A phenylalanine set in a helix is the most distinctive residue of this site on the target, a dinitrogenase iron-molybdenum cofactor biosynthesis domain-containing protein. Around it are aliphatic side chains from strands and charged or polar ones from loops. The binder is a 112-residue nanobody. All structures and outcomes here are computed, with no assay behind them.

Target: MAKKIIIPVENQNGLEAKLAGHFGRAPYFAVIEMEENGELVSLKTVANFDEHFGGRGHAHDNILSEKPDIIIVYGMGPRGLASMAEAGVLVLKAQGNTVQEVLAAFRENKLEVIAEGCDHGHHCH

Starting nanobody: EVQLVESGGGLVQAGGSLRLSCVASGITVEGRFLAWYRQPPGNERDWVATILGDGTNYADSVKGRFTVSRDNAKNTLYLQMNSLEPEDTATYYCWDLWTSIWGQGTLVTVSS

Here is the predicted structure of the unmutated complex.
Amino acid sequence: MAKKIIIPVENQNGLEAKLAGHFGRAPYFAVIEMEENGELVSLKTVANFDEHFGGRGHAHDNILSEKPDIIIVYGMGPRGLASMAEAGVLVLKAQGNTVQEVLAAFRENKLEVIAEGCDHGHHCH
Amino acid sequence: EVQLVESGGGLVQAGGSLRLSCVASGITVEGRFLAWYRQPPGNERDWVATILGDGTNYADSVKGRFTVSRDNAKNTLYLQMNSLEPEDTATYYCWDLWTSIWGQGTLVTVSS
């Protein structure tokens, strides 16, 4: 069964698109469906409407409407991580500079989970 | 069909150790994206640990105390829990990414 992966990107260059540094301010998102064997079922690019139309701080909520299984990013703030945890979305730390490189690292099991929620002694509540 | 069955939970004193098992059927655990989650009483499930291929990742709250591993011959995922604290009290679940299947859970209670 395919899983839906979302990666924030700077442009619409498909597999060659460079990752955006910030999830919420990314101009685009790459939306990938991948089978367990690593085969890509689909790749599309969607605009971040909040970024393009002057929206405020809702990109992670808007992208959750795509119902992703996995988000791959360089980093995400605590509110974004909490939203993903509530939605059951895994957040992985990107390795590589392009969608193709990041997906290769994902297929090779090299990506780490970005910790979500609170731990005891240091939690936000 | 896919089933995951957790076991090894119980009552343990703070500072103690416990090993949880998750026996899989209908899938093979080798190379697979598997995770442990826990649900403290009255709370939502929290991520604990992931094993993906040979790589492992841990929530900050359990790093250095918990170790996830697998035994491919027994088709079993393990969670070794050391230096347990009362905050570790929860029902522990194993989970498979690709099928989205959860186990039934095993209760761990850590007393002070």
């Amino acid at each position: 069964m395919a899983k839906k992966i979302i990666i924030p990107v700077e442009n619409q260059n498909g597999l060659e698109a460079k990752l955006a540094g910030h999830f919420g301010r990314a101009p685009y998102f790459a939306v990938i469906e991948m089978e367990e064997n690593g085969e890509l079922v689909s790749l599309k690019t969607v605009a971040n409407f909040d970024e393009h139309f002057g929206g405020r701080g809702h990109a992670h909520d808007n992208i959750l409407s795509e119902k992703p299984d996995i988000i791959i990013v360089y980093g995400m703030g605590p509110r974004g991580l909490a939203s993903m945890a509530e939605a059951g979305v895994l957040v992985l730390k990107a390795q590589g500079n392009t969608v193709q490189e990041v997906l290769a690292a994902f297929r090779e099991n090299k990506l780490e989970v970005i910790a979500e929620g609170c731990d005891h002694g240091h939690h936000c509540h | 069909e896919v089933q995951l069955v957790e076991s090894g939970g119980g009552l343990v004193q703070a500072g103690g150790s416990l090993r949880l098992s998750c026996v899989a059927s209908g899938i093979t655990v080798e190379g697979r994206f598997l995770a442990w989650y826990r649900q403290p009483p009255g709370n939502e499930r929290d991520w604990v640990a992931t094993i993906l291929g040979d790589g492992t990742n841990y929530a900050d709250s359990v790093k250095g105390r918990f170790t996830v591993s697998r035994d491919n011959a027994k088709n079993t995922l393990y969670l070794q829990m050391n230096s347990l604290e009362p905050e570790d009290t929860a029902t522990y679940y194993c989970w498979d990414l690709w099928t989205s299947i959860w186990g039934q859970g095993t209760l761990v209670t850590v007393s002070s």

Numbering runs sequentially along each chain rather than by an antibody scheme, and residues are the binder's unless assigned to the target. Each mutant is built on the template, meaning the best design so far. The first template is the starting nanobody, which cannot be placed reliably on the target.

L97W enlarges a CDR3 leucine that has no assignable contacts yet. Placed in the template, it is predicted to shift binding unfavorably. The mutant finds no dependable pose either, so contacts offer no explanation.

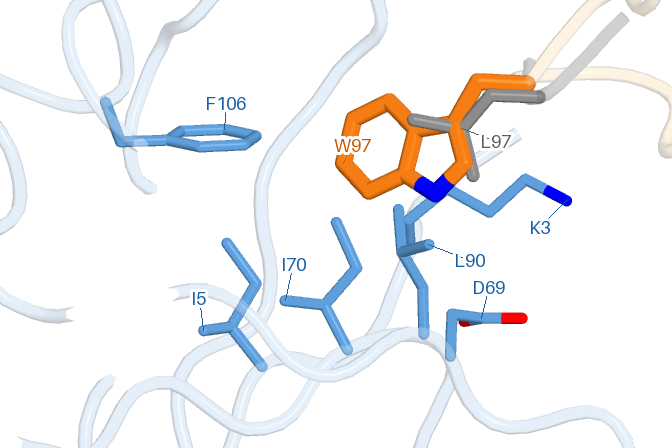
L97W near target K3, I70, L90 and F106, with the old side chain gray, the new one orange and target residues blue. In every panel, a dashed line is a polar contact in that particular model; some don't hold up in repeat predictions, and the text doesn't count them.

L52A/L97W combines that tryptophan with a shortened CDR2 leucine, also without known partners. Predicted binding strength seems lower than for the template. Placement stays uncertain, and the alanine's share of the loss is unknown.

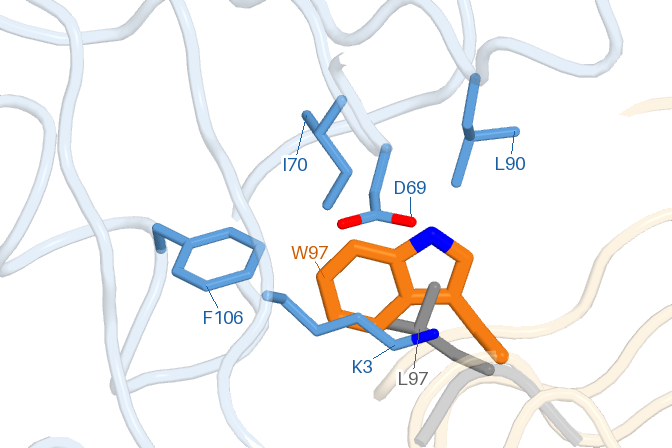
L97W in the double mutant, near target K3, I70, L90 and F106.

L52Y/W98H puts polar rings in CDR2 and CDR3, where neither old residue has defined contacts. Benchmarked against the template, it ranks lower for predicted binding. There is again no trustworthy interface to interpret.

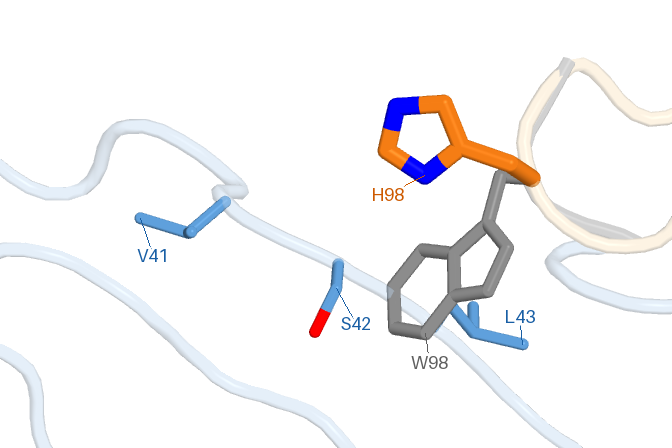
W98H near target V41, S42 and L43, with the old binder overlaid on the new pose.

S100D adds a negative charge in place of a CDR3 serine with no established partner. Predicted affinity increases, and this mutant becomes the template. A credible pose appears, with D100 just reaching target K3. Attraction to the lysine may help orient the loop, though the contact is marginal.

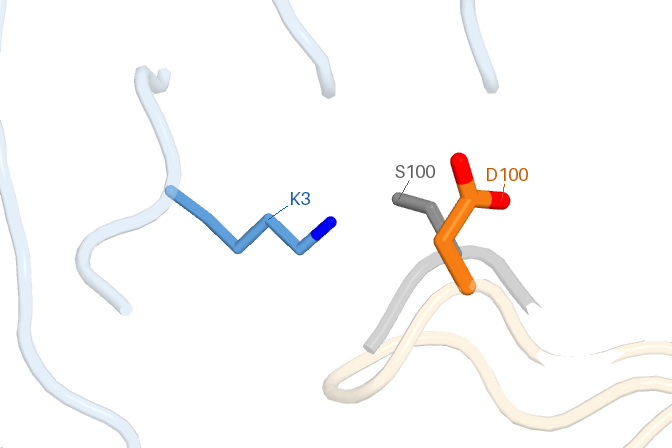
S100D beside target K3.

F33L/L97I alters CDR1 and CDR3. F33 rests against target L90, while L97 lies along target K3 and makes a backbone hydrogen bond to it. The pair shifts modelled binding sharply for the worse, and the pose becomes unreliable. Both residues stay hydrophobic, which suggests that shape matters, but their effects cannot be separated.

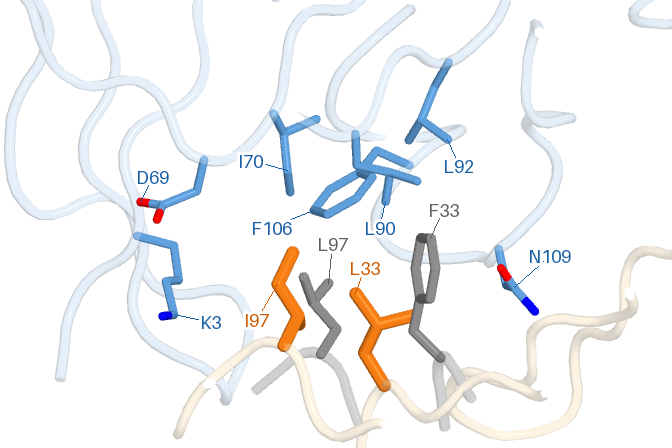
F33L/L97I near target K3, I70, L90, L92 and F106.

G31Y puts a large ring on a CDR1 glycine that grazes target N109. Predicted binding seems stronger than the template's, so the replacement is carried forward. Y31 itself makes no lasting contact, but the binder moves. Framework W47 trades target A115 for E112, and F33 leaves target L90. In CDR2, T50 hydrogen-bonds to target N109 and L52 meets target R107. The benefit is probably indirect.

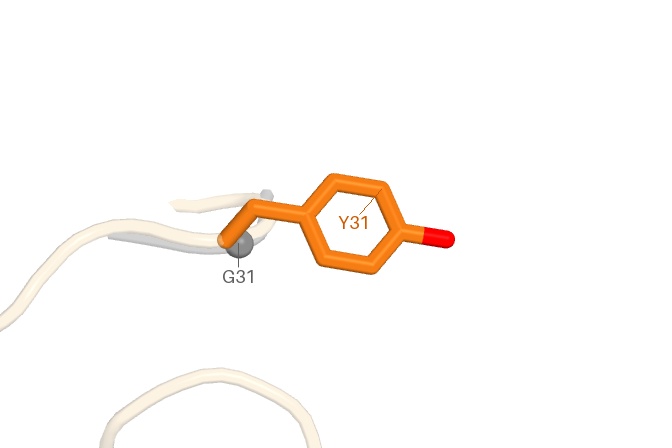
G31Y, with the old binder overlaid on the new pose and no target residue close enough to draw.

N57D charges a CDR2 asparagine that hydrogen-bonds to the backbone of target L111 and leans on target E112. The mutant ranks far below the template for predicted binding and has no reliable placement. Aspartate lacks the amide's hydrogen-bond donor and would put a negative charge beside a glutamate, either of which could be costly.

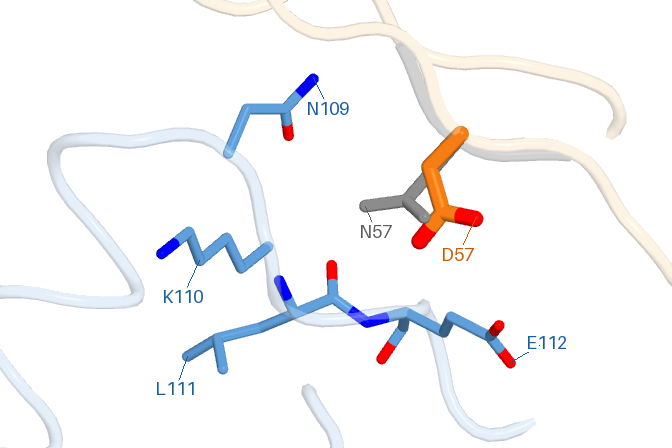
N57D overlaid on the earlier pose, near target L111 and E112.

F33H changes the ring that now sits against target F106. Computed affinity drops steeply, and the pose is no longer dependable. A smaller, more polar ring is probably a poor partner for this hydrophobic surface.

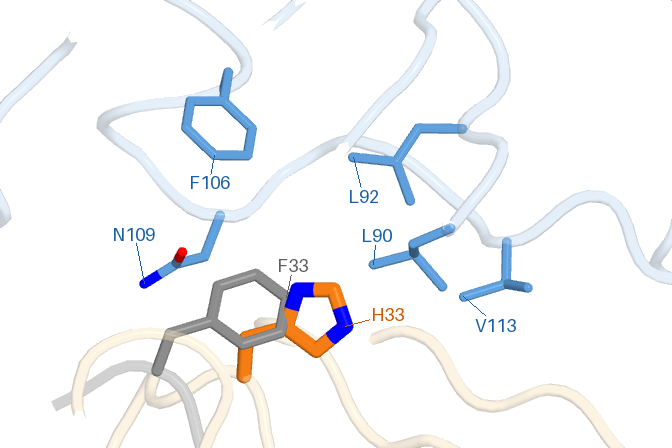
F33H near target L90, L92 and F106.

N57S shortens the asparagine that holds target L111 and E112. In the template, it is predicted to weaken binding. Serine only brushes target E112 and V113. The binder shifts, bringing F33 onto target L90 and L92 and W98 onto target F106, while the bond from T50 to target N109 goes. As with aspartate, losing the amide's hydrogen bond is a likely cause.

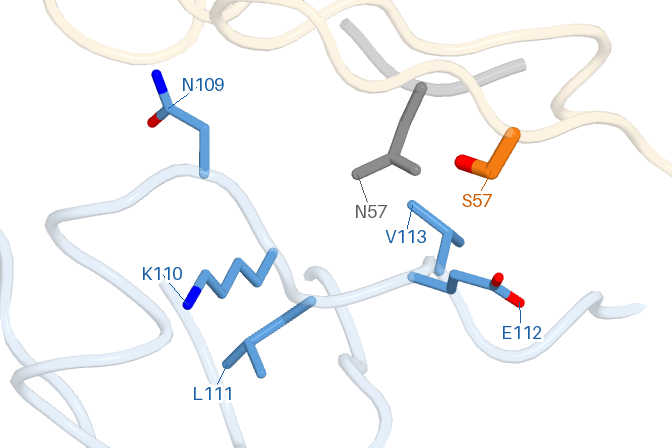
N57S near target L111, E112 and V113.

F33I puts a branched aliphatic side chain in place of the ring touching target F106. Predicted binding strength seems far lower than the template's, with no convincing pose. Together with histidine, this suggests that the position needs both hydrophobicity and a broad ring.

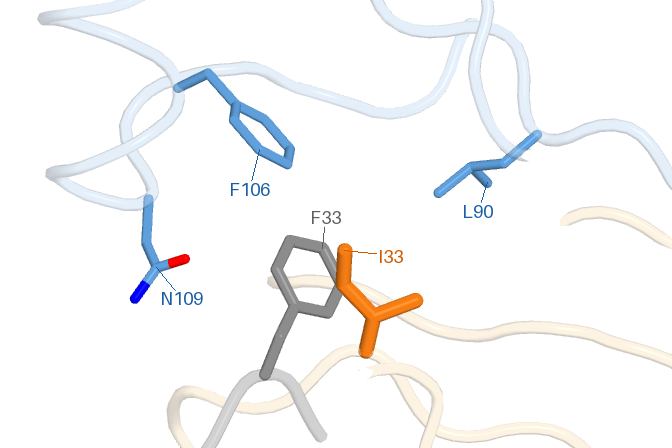
F33I near target L90, F106 and N109.

Y31G/G53R restores the CDR1 glycine and adds an arginine to CDR2, where neither old residue has a steady contact. It ranks far above the template for predicted binding and takes its place. R53 lies along target E108 and N109, hydrogen-bonding to the backbone of E108 and pairing main chain to main chain with N109. G31 also bonds to N109 through its backbone. In the shifted pose, F33 leaves target F106 for L90, L92 and N109.

This mutant differs from the earlier S100D template only by G53R, so the gain over that design belongs to the arginine. Its long, hydrogen-bonding side chain probably fastens CDR2 to the end of the target helix.

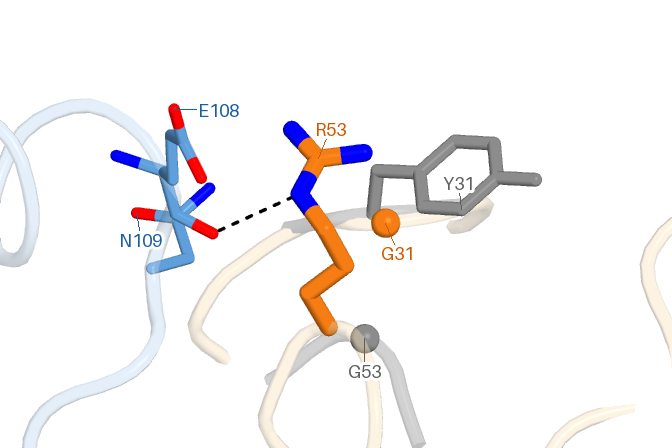
Y31G/G53R near target E108 and N109, with the old binder overlaid on the new pose.

F33M/R53Y changes both the ring on target L90, L92 and N109 and the arginine on target E108 and N109. Predicted affinity falls heavily, and no reliable pose remains. Two well-connected side chains go at once, so this mutant cannot apportion the loss.

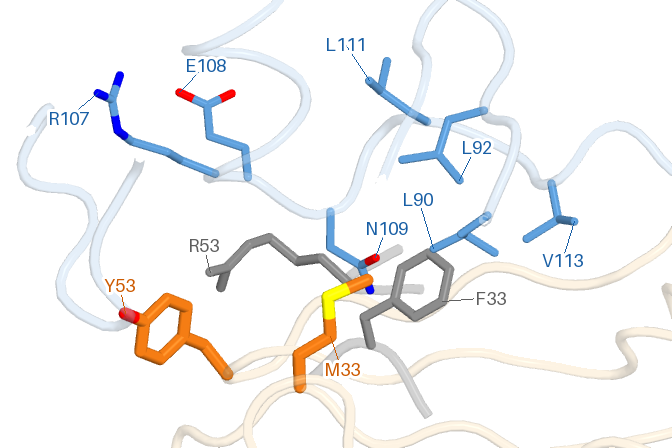
F33M/R53Y near target L90, L92, E108 and N109.

L52V trims a leucine that now nestles against target L111 and E112. In the template, it shifts predicted binding very unfavorably and leaves placement uncertain. Valine is shorter and branches nearer the backbone, so it may not fit where leucine does.

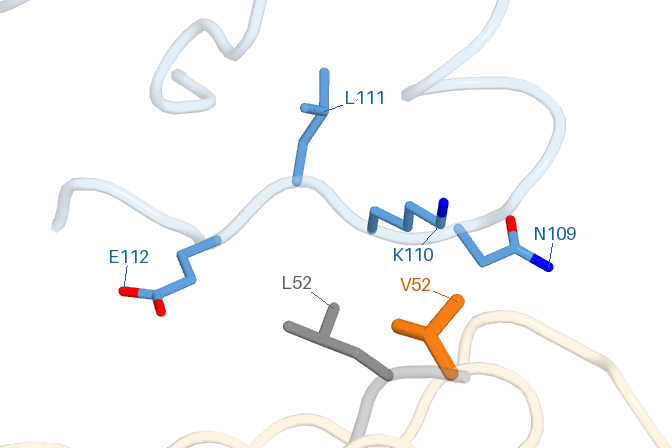
L52V near target K110, L111 and E112.

R53Y alone replaces the arginine bound to target E108 and N109. Modelled binding seems much weaker than the template's. The tyrosine bonds instead to the backbone of target E36 and N37, and the binder moves, with G31 and F33 both losing target N109. This supports the idea that arginine holds the surrounding contacts in register.

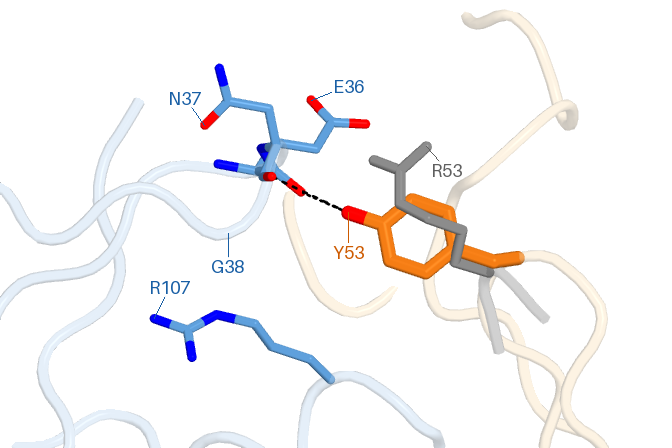
R53Y near target E36, N37 and R107, with the old binder overlaid on the new pose.

L52F puts a ring in place of the leucine on target L111 and E112. Against the template, it ranks far lower for predicted binding. The phenylalanine lies on target R107 and N109 instead, so a larger hydrophobe apparently does not fit the leucine's place either.

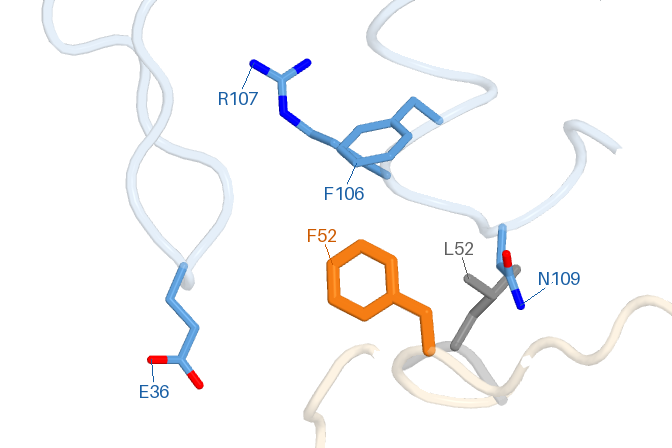
L52F near target R107 and N109, with the old binder overlaid on the new pose.

G31D/L52R charges two positions: the glycine whose backbone bonds to target N109, and the leucine on target L111 and E112. Predicted affinity decreases. D31 keeps the backbone bond, and R52 keeps the leucine's partners while adding a bond to the backbone of target K110. D54 settles against target K110 and W98 bonds to target N109, but R53 stops resting on target E108. That loss may outweigh the gains, though neither replacement can be singled out.

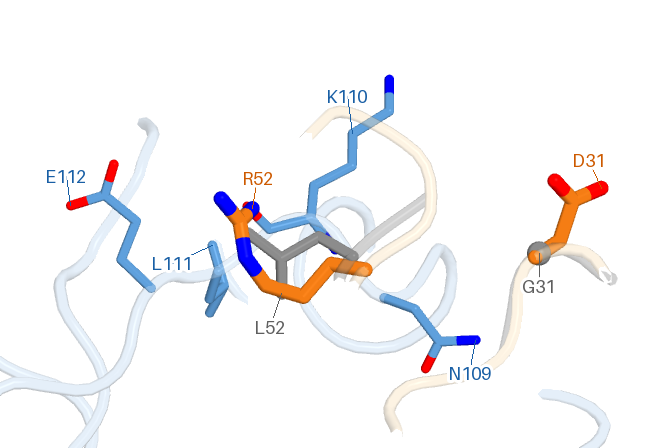
G31D/L52R near target N109, K110, L111 and E112.

L52I/D54Q swaps the leucine on target L111 and E112 for its isomer and neutralizes a CDR2 aspartate that skims target K110. The pair is predicted to weaken the template's binding greatly. I52 touches target K110 instead, Q54 has no persistent partner, and R53 no longer lies against target E108 and N109. Altered branching, lost charge or both may unsettle the loop.

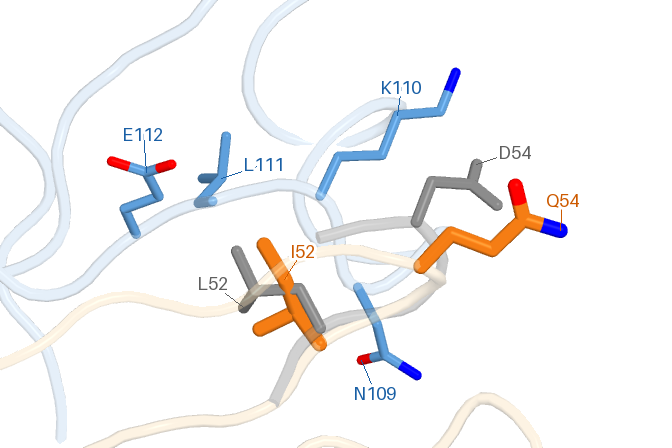
L52I/D54Q near target N109, K110, L111 and E112.

T50I makes a threonine at the fringe of target V113 larger and fully hydrophobic. Predicted binding strength seems far below the template's. I50 sits against V113, but L52 loses target L111, so the added bulk may displace a more useful contact.

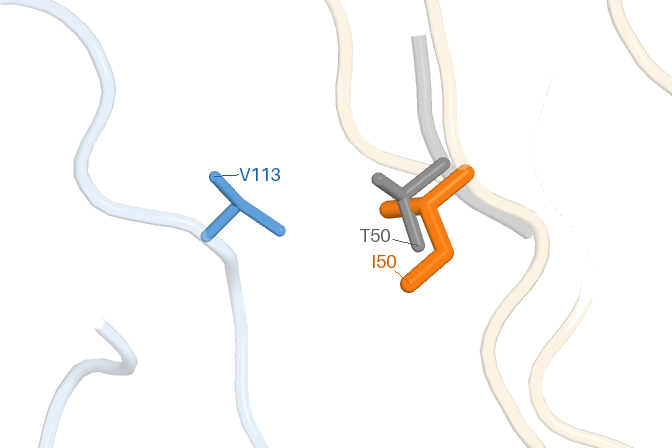
T50I beside target V113.

The best design overall is the starting nanobody with G53R/S100D. It ranks far above the start for predicted binding, and its interface is modelled with confidence.

Final nanobody: EVQLVESGGGLVQAGGSLRLSCVASGITVEGRFLAWYRQPPGNERDWVATILRDGTNYADSVKGRFTVSRDNAKNTLYLQMNSLEPEDTATYYCWDLWTDIWGQGTLVTVSS

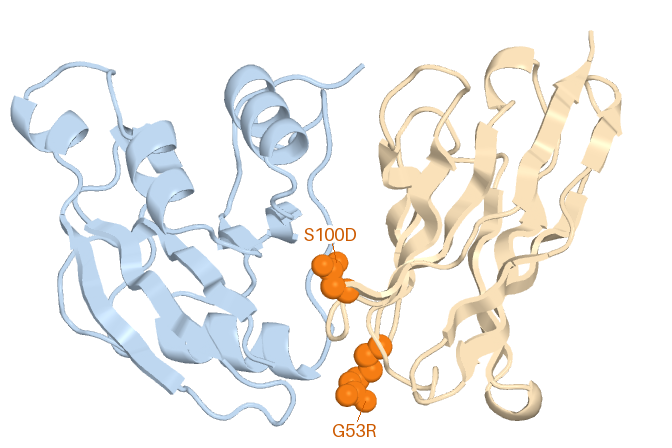
The final complex, with the target pale blue, the binder pale orange and side chains that differ from the start as orange spheres.

The predictions favor a binder that covers the target's hydrophobic patch and hydrogen-bonds to the neighboring stretch from target E108 to V113. On the patch, F33 covers target L90 and L92, W95 meets target L90, and L97 touches target I70, L90 and F106. W98 spans target K3, M34 to E36 and F106. Along the stretch, the favored residues are arginine at 53, leucine at 52 and asparagine at 57, which in the final pose bonds to the backbone of target V113. Glycine suffices at 31, where the backbone does the bonding.

At the edges, aspartate is favored at 100, although it is not among the final pose's main contacts. R32 forms a salt bridge with target E36, and W47 lies on target V113 and A115, but neither is varied here, nor is W95. The predictions argue against smaller or more polar residues at 33, reshaping L52, losing the amide at 57, tyrosine at 53 and isoleucine at 50. A new contact appears to be worth little when it pulls L52 or R53 off its partners.